The binder covers a largely hydrophobic stretch of beta strands, bordered by loops and acidic side chains, on the Fe2OG dioxygenase domain of the PKHD-type hydroxylase Bphyt_7102 from Paraburkholderia phytofirmans.

Target sequence: QVYPPLFNRYEGGMQFGSHVDGAVRVLPNGVKLRTDVSVTLFISDPADYDGGELVIEDTYGVQQVKLPAGDMIVYPATSLHQVTPVTRGARIASFFWVQS

The starting design is an 86-residue minibinder: MSLSSRNMWVLLRFRKGDEEAVRILYIIRDLVYKFFPNPEIQKRFIEIIEEVEDLVKNGDDRERLLTVKVGKNKITYKIEDVEDSQ

Here is the predicted structure of the unmutated complex.
Amino acid sequence: QVYPPLFNRYEGGMQFGSHVDGAVRVLPNGVKLRTDVSVTLFISDPADYDGGELVIEDTYGVQQVKLPAGDMIVYPATSLHQVTPVTRGARIASFFWVQS
Amino acid sequence: MSLSSRNMWVLLRFRKGDEEAVRILYIIRDLVYKFFPNPEIQKRFIEIIEEVEDLVKNGDDRERLLTVKVGKNKITYKIEDVEDSQ
């Protein structure tokens, strides 16, 4: 199942610091949703903004991801990640989660 | 890149005994089925999963990184050793 997608727009130095998304969410009706897989769909063309890399941290290294518009990156929801500051233009992306 | 062409990139670290990584790959397979109806792409992704399963079950105990690029009519991947940190 796919959790409903969210959209964001980063500009003017906006960023999202390093974090792990919630592993289990409890909806108001008591239903538990597990977040197993994270997906980011890149909407803005990378030539149209500076910064805004999705940084997925692995063992002491980082995977910096800034993909063409229309491409997506899929990775485990337990990964630590961040979005670097957007210093020119605007980064529009959609993100969502998948559970088994 | 065209707006009608969408690639899915998969990034996954794993090592021997990592059953969670295998579980994650089967969830990703369902995304591949959903977004990539080409049966050859689907078959190739399953073969990649099987390679990872074999490494998890029978391979050396090393940290590895799977990177997959799934496209409409082409799939490429690599599995590379990652130096283990302590």

Its first strand pairs with the target's backbone at Met72 and Val74, while its first helix lies across the target's Val37, Val74 and Val98. All structures and outcomes here are computed, with no measurements behind them. Every mutation is in the binder, and each mutant is built on and compared with the best design so far, the incumbent.

## Met8Trp, Leu11Thr, Arg23Lys

In the first strand, Met8 rests on the target's Met72 and Val74, while Leu11 meets Ile56 and Gln63 and pairs with Val74's backbone. Helical Arg23 forms a salt bridge with the target's Asp36. In silico, affinity falls far below the starting design's, which remains the incumbent. No reliable bound structure emerges, so blame cannot be assigned, though tryptophan may crowd the paired strands and threonine offers less hydrophobic surface.

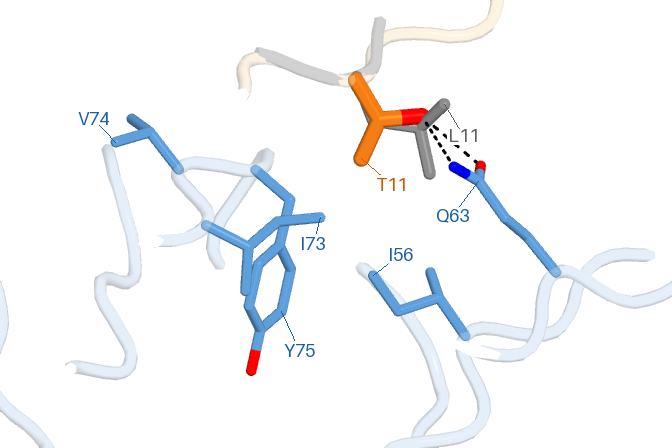
Leu11Thr near the target's Ile56, Gln63 and Val74, with the old side chain gray, the new one orange and target residues blue. Here and below, any dashes link polar atoms that lie close in one sampled model; some don't hold up in repeat predictions, and the text doesn't count them.

## Leu31Ile, Phe35Tyr

Both sites are helical: Leu31 touches the target's Val74 and Val98, and Phe35 touches its Met72. Once both are mutated, the binder is expected to grip more loosely, so the incumbent stays. Ile31 retains only Val98, and Tyr35 loses Met72. Altered branching and an added hydroxyl may each disturb the fit against this nonpolar patch.

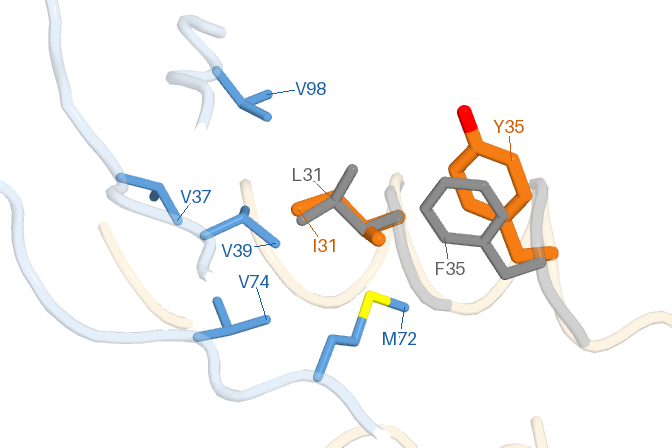
Leu31Ile and Phe35Tyr with the target's Met72, Val74 and Val98.

## Val22Leu, Glu63Pro

Neither Val22 in the helix nor Glu63 in a loop has a lasting target contact. The predicted effect on binding is neutral, and the pair is dropped. Leu22 remains off the interface, while Pro63 reaches the target's Tyr60 without evident benefit.

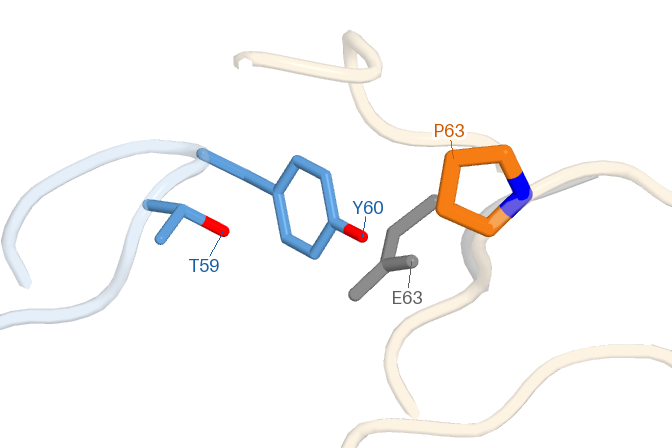
Glu63Pro beside the target's Thr59 and Tyr60.

## Ser5Pro, Arg13Phe

Ser5, in the N-terminal loop, has no persistent partner. Arg13, in the first strand, forms a salt bridge with the target's Asp58 and a hydrogen bond to Thr59. Following these mutations, the modelled binding is stronger, and this mutant becomes the incumbent. Pro5 settles against the target's Met72, and Phe13 lies along Asp58, Gly61 and Gln63. Proline may stiffen the loop, and the aromatic ring may repay the lost polar bonds by burying surface, but their contributions are not separated.

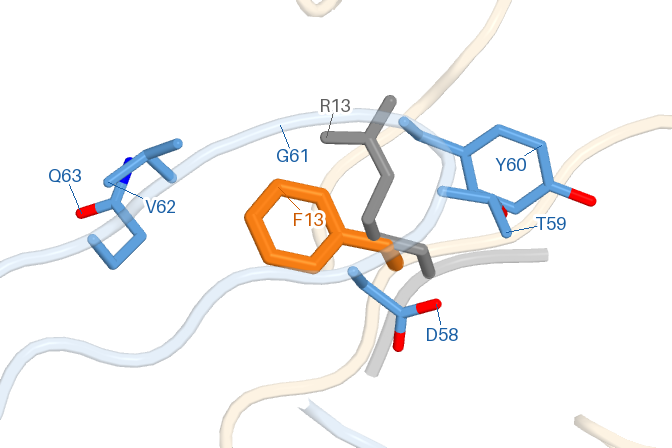
Arg13Phe against the target's Asp58, Thr59, Gly61 and Gln63.

## Met1Trp, Val82Leu

Terminal Met1 has no regular partner, while loop residue Val82 touches the target's Tyr60. Computed affinity is on par with the incumbent's, and neither mutation is kept. Trp1 reaches the target's Pro5, but Leu82 only grazes Tyr60, so a small gain and loss may cancel.

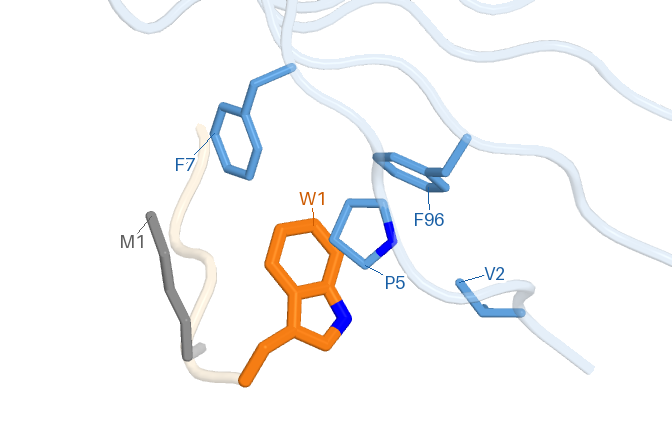
Met1Trp near the target's Val2, Pro5 and Phe96.

## Val10Thr, Glu63Ala

Val10, in the first strand, brushes the target's Val74, and in this incumbent Glu63 touches the target's Tyr60. The mutant is predicted to hold about as tightly and is set aside. Thr10, similar in shape to valine, lightly meets Ile73 and Val74. Ala63 still reaches Tyr60, suggesting that this contact needs no carboxylate.

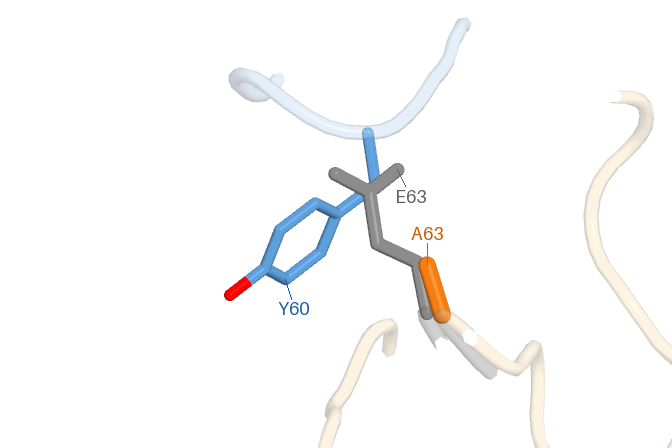
Glu63Ala beside the target's Tyr60.

## Leu3Ala, Phe14Asn, Leu31Glu

Loop residue Leu3 lies against the target's Leu41 and Phe96, and Leu31 against its Val74 and Val98. Phe14, in the first strand, makes no lasting target contact. The computed verdict is strongly unfavorable, and the incumbent stands. No dependable complex is obtained. Plausibly, alanine strips away packing, glutamate places a carboxylate against valines, or losing Phe14 unsettles the binder's fold.

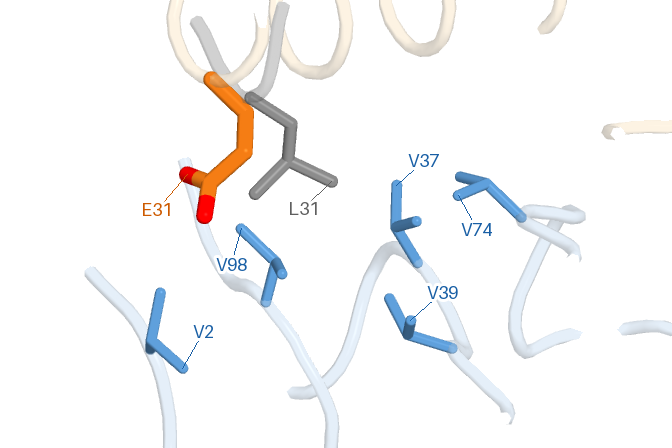
Leu31Glu, laid onto the earlier design's pose, near the target's Val37, Val74 and Val98.

## Met1Gln, Ser2Leu

Neither terminal residue engages the target consistently. With both mutations, the binder is predicted to bind more strongly and becomes the new incumbent. Gln1 stays free, whereas Leu2 nestles among the target's Val2, Pro5 and Phe96. Leucine is the likelier contributor, since it covers nonpolar surface that serine leaves unused, although it is not tested alone.

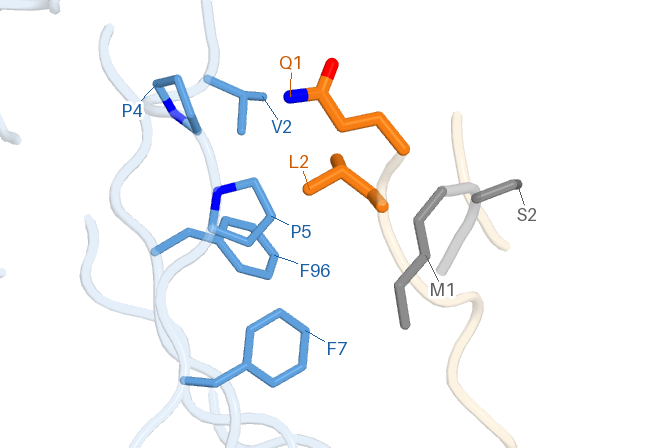
Ser2Leu and Met1Gln near the target's Val2, Pro5 and Phe96.

## Phe13Ser, Glu63Phe, Gln86Trp

Phe13 covers the target's Asp58, Gly61 and Gln63, Glu63 touches its Tyr60, and terminal Gln86 is unengaged. In silico, affinity matches the incumbent's, and the mutations are discarded. Ser13 contacts Tyr60 instead, while neither new aromatic finds a stable partner. The contacts do not explain this tolerance, which cautions against crediting Phe13 alone for the earlier gain.

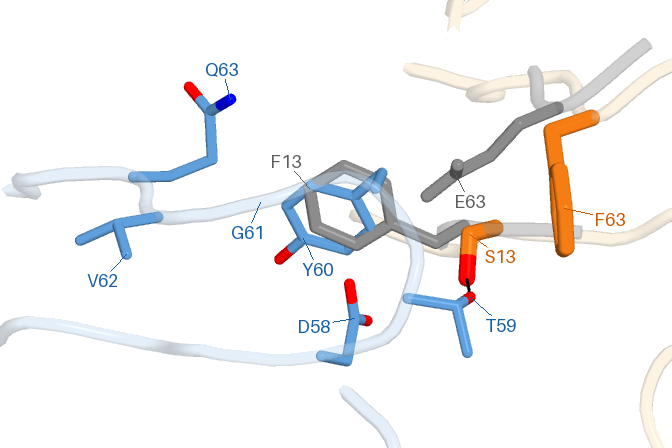
Phe13Ser and Glu63Phe near the target's Asp58, Tyr60, Gly61 and Gln63.

## Glu63Asp, Leu65Arg

Glu63 adjoins the target's Tyr60, and Leu65, in the second strand, leans on the target's Gln63. The expected grip is about the same, so the incumbent is retained. Asp63 keeps its neighbor, Arg65 only skims the target's Val62 and Gln63, and binder Phe13 loses Gln63. Nonpolar packing at position 65 appears dispensable.

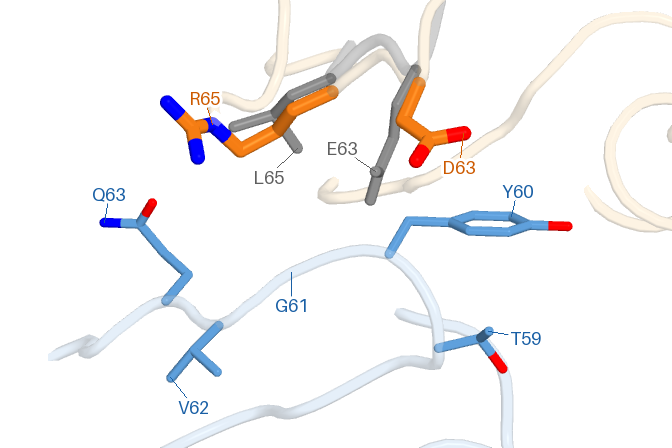
Glu63Asp and Leu65Arg near the target's Tyr60, Val62 and Gln63.

## Ile27Thr, Asp30Lys, Leu65Lys

In the helix, Ile27 contacts the target's Asp36, Val37, Val98 and Ser100, while Asp30 has no settled partner. Leu65 rests on the target's Gln63. The predicted effect is favorable, and all three mutations enter the incumbent.

Thr27 keeps Val37 and Val98, Lys30 lightly approaches the target's Gln1, Gln99 and Ser100, and Lys65 hydrogen-bonds to Gln63. Binder Ile24 moves from the target's Asp36 and Val37 to Pro76, and Phe13 releases Gln63. The smaller threonine may let the helix reseat, and the new hydrogen bond may help, but no mutation is isolated.

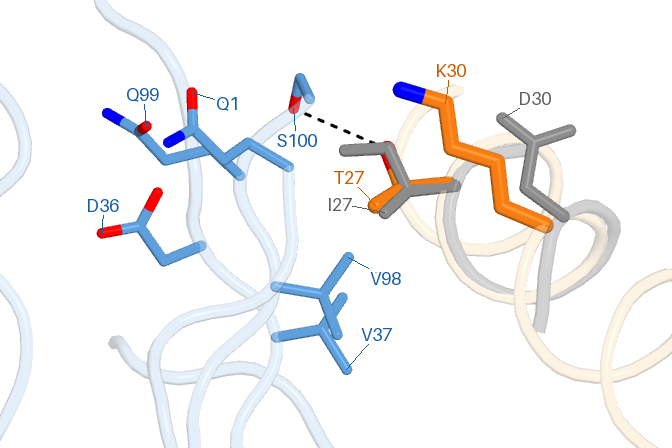
Ile27Thr and Asp30Lys near the target's Gln1, Val37, Val98 and Ser100.

## Leu11Ala, Ile28Val

Leu11 contacts the target's Ile56 and Gln63, and helical Ile28 its Val37 and Val74. Following these truncations, modelled binding is weaker, and both are rejected. Val28 retains its partners, but Ala11 keeps only the backbone pairing with Val74. Binder Phe13 also loses the target's Val62, a neighbor in the incumbent. Lost packing at position 11 probably outweighs a new salt bridge between binder Glu20 and the target's Arg34.

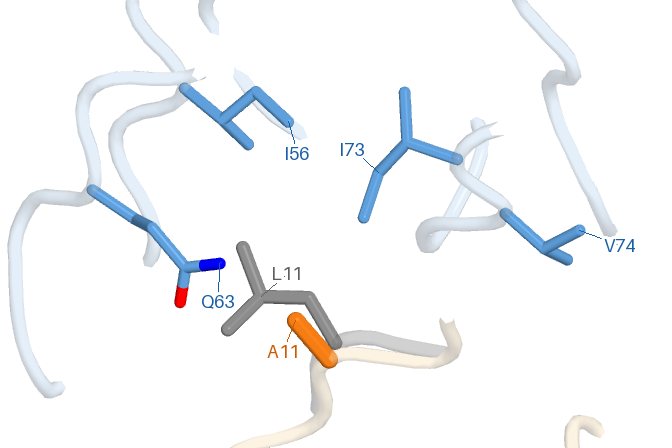
Leu11Ala with the target's Ile56, Gln63 and Val74.

## Arg23Leu, Glu63Ala

Arg23 now sits near the like-charged Arg34 of the target, and Glu63 still touches the target's Tyr60. Computed affinity is level with the incumbent's, which stays. Leu23 removes the charge but finds no partner, and Ala63 preserves its contact. Any repulsion between the arginines seems mild, perhaps because water screens it.

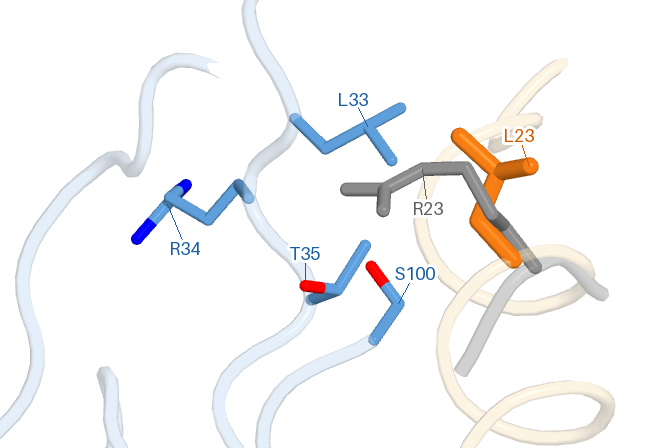
Arg23Leu near the target's Arg34 and Ser100.

## Leu2Ser, Trp9Tyr, Phe13Ile

Leu2 touches the target's Val2 and Pro5. Trp9, in the first strand, lies against the target's Leu67, Asp71 and Ile73 and hydrogen-bonds to Asp71, while Phe13 spans its Asp58, Tyr60, Gly61 and Val62. The mutant is expected to hold more loosely and is not kept.

Ser2 disengages, Tyr9 keeps its packing and strand pairing but loses the Asp71 bond, and Ile13 retains only Asp58. Binder Arg15 and Lys65 also release the target's Tyr60 and Gln63, respectively. Since serine is tolerated at position 13 in an earlier mutant, positions 2 and 9 are the likelier causes.

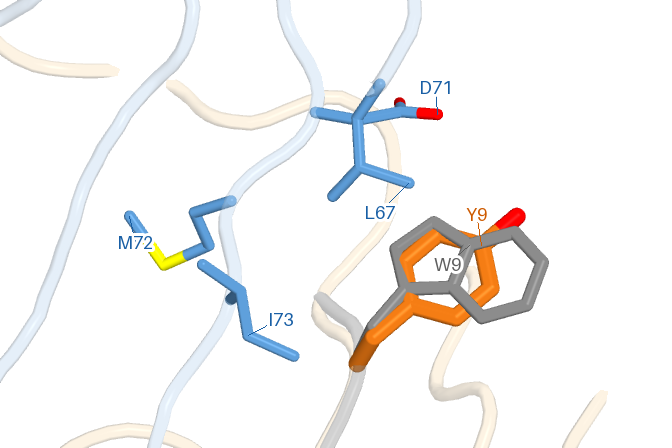
Trp9Tyr with the target's Leu67, Asp71 and Ile73.

## Leu3Phe, Leu11Gln

Leu3 meets the target's Leu41, and Leu11 its Ile56 and Gln63. The prediction is unfavorable, leaving the incumbent in place. Phe3 adds the target's Phe96, although binder Leu2 loses the target's Pro5. Gln11 touches Gln63 and Ile73 but gives up both Ile56 and the backbone bond to Val74. A polar amide probably suits this hydrophobic site poorly.

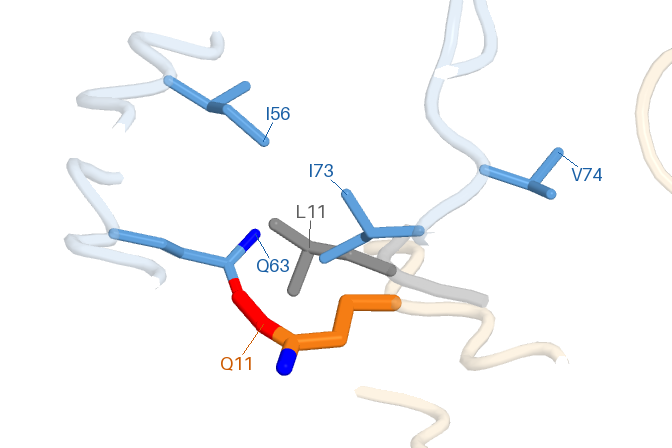
Leu11Gln with the target's Ile56, Gln63, Ile73 and Val74.

## Met8Gly, Asp18Asn

Met8 lies on the target's Met72 and Val74, and loop residue Asp18 grazes its Tyr60. Predicted binding is as strong as before, and neither mutation is adopted. Gly8 scarcely reaches Met72, Asn18 still grazes Tyr60, and the binder's N-terminal leucines shift. The methionine side chain apparently contributes less than its contacts suggest.

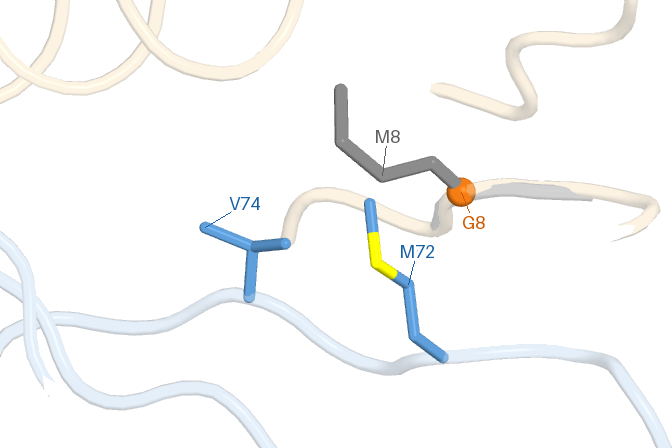
Met8Gly beside the target's Met72 and Val74.

## Arg23Tyr, Leu31Arg

Arg23 is close to the target's Arg34, and Leu31 covers its Val74 and Val98. In silico, affinity is comparable to the incumbent's, and the pair is passed over. Tyr23 hydrogen-bonds to the target's Ser100, as does binder Asp18 to the target's Tyr60. Arg31 retains only Val98, and binder Thr27 loses that residue. The new bonds may offset lost packing, and arginine's long chain may carry its charge clear of the valines as glutamate's might not.

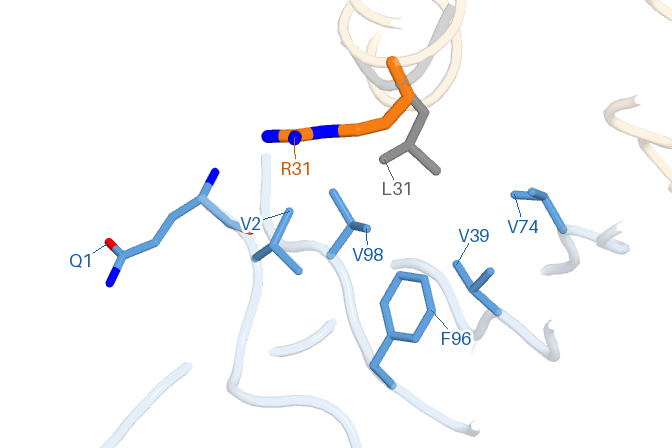
Leu31Arg near the target's Val74, Phe96 and Val98.

## Trp9Gln, Leu11Asn, Glu63His

Trp9 engages the target's Leu67, Asp71 and Ile73, Leu11 its Ile56 and Gln63, and Glu63 its Tyr60. Once these are mutated, the expected grip is looser, and the incumbent holds. Gln9 loses Leu67 and Asp71, Asn11 loses Ile56 despite hydrogen-bonding to Gln63, and His63 keeps Tyr60. Strand pairing survives, which suggests that backbone bonds cannot make up for lost side-chain packing.

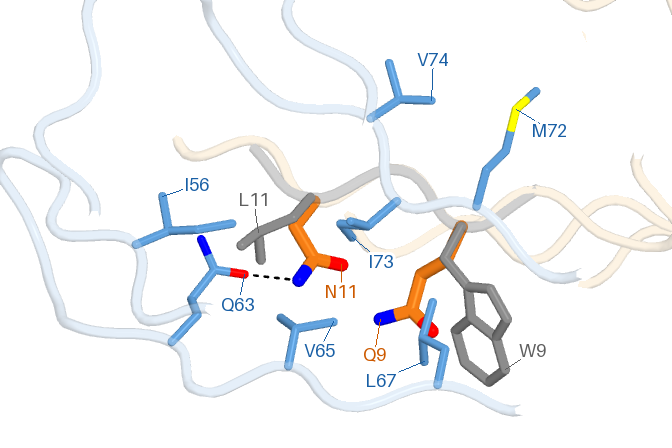
Leu11Asn and Trp9Gln with the target's Ile56, Gln63, Leu67 and Ile73.

## The resulting design

The best design carries Met1Gln, Ser2Leu, Ser5Pro, Arg13Phe, Ile27Thr, Asp30Lys and Leu65Lys. It is predicted to bind far better than the starting design, through a confidently modelled interface.

Final sequence: QLLSPRNMWVLLFFRKGDEEAVRILYTIRKLVYKFFPNPEIQKRFIEIIEEVEDLVKNGDDRERKLTVKVGKNKITYKIEDVEDSQ

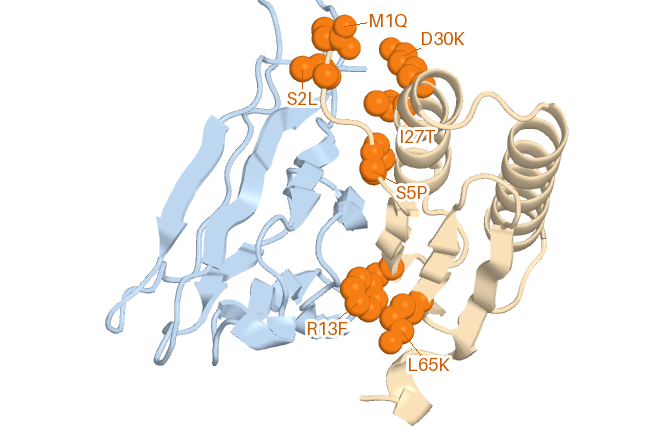
The final complex, with the target pale blue, the binder pale orange and side chains that differ from the start as orange spheres.

The predictions favor a binder strand paired with the target's Met72 and Val74, with Asn7 and Trp9 bonding to the target's Asp71. Position 9 appears to want tryptophan against the target's Leu67 and Ile73, and position 11 leucine against its Ile56. Every mutant altering either fares worse, though always with other mutations present.

Around this strand, the models favor nonpolar residues at binder positions 2, 3 and 5, reaching the target's Val2, Pro5, Leu41 and Met72. The helix covers the target's valines and Met72 with Thr27, Ile28, Leu31 and Phe35, and Lys65 offers a hydrogen bond to the target's Gln63. Positions 8, 13, 23 and 63 accept very different side chains in at least some combinations.

The predictions argue against small or polar residues at position 11 and against replacing Trp9. With less certainty, they also discourage glutamate at position 31 and the combination of Ile31 with Tyr35.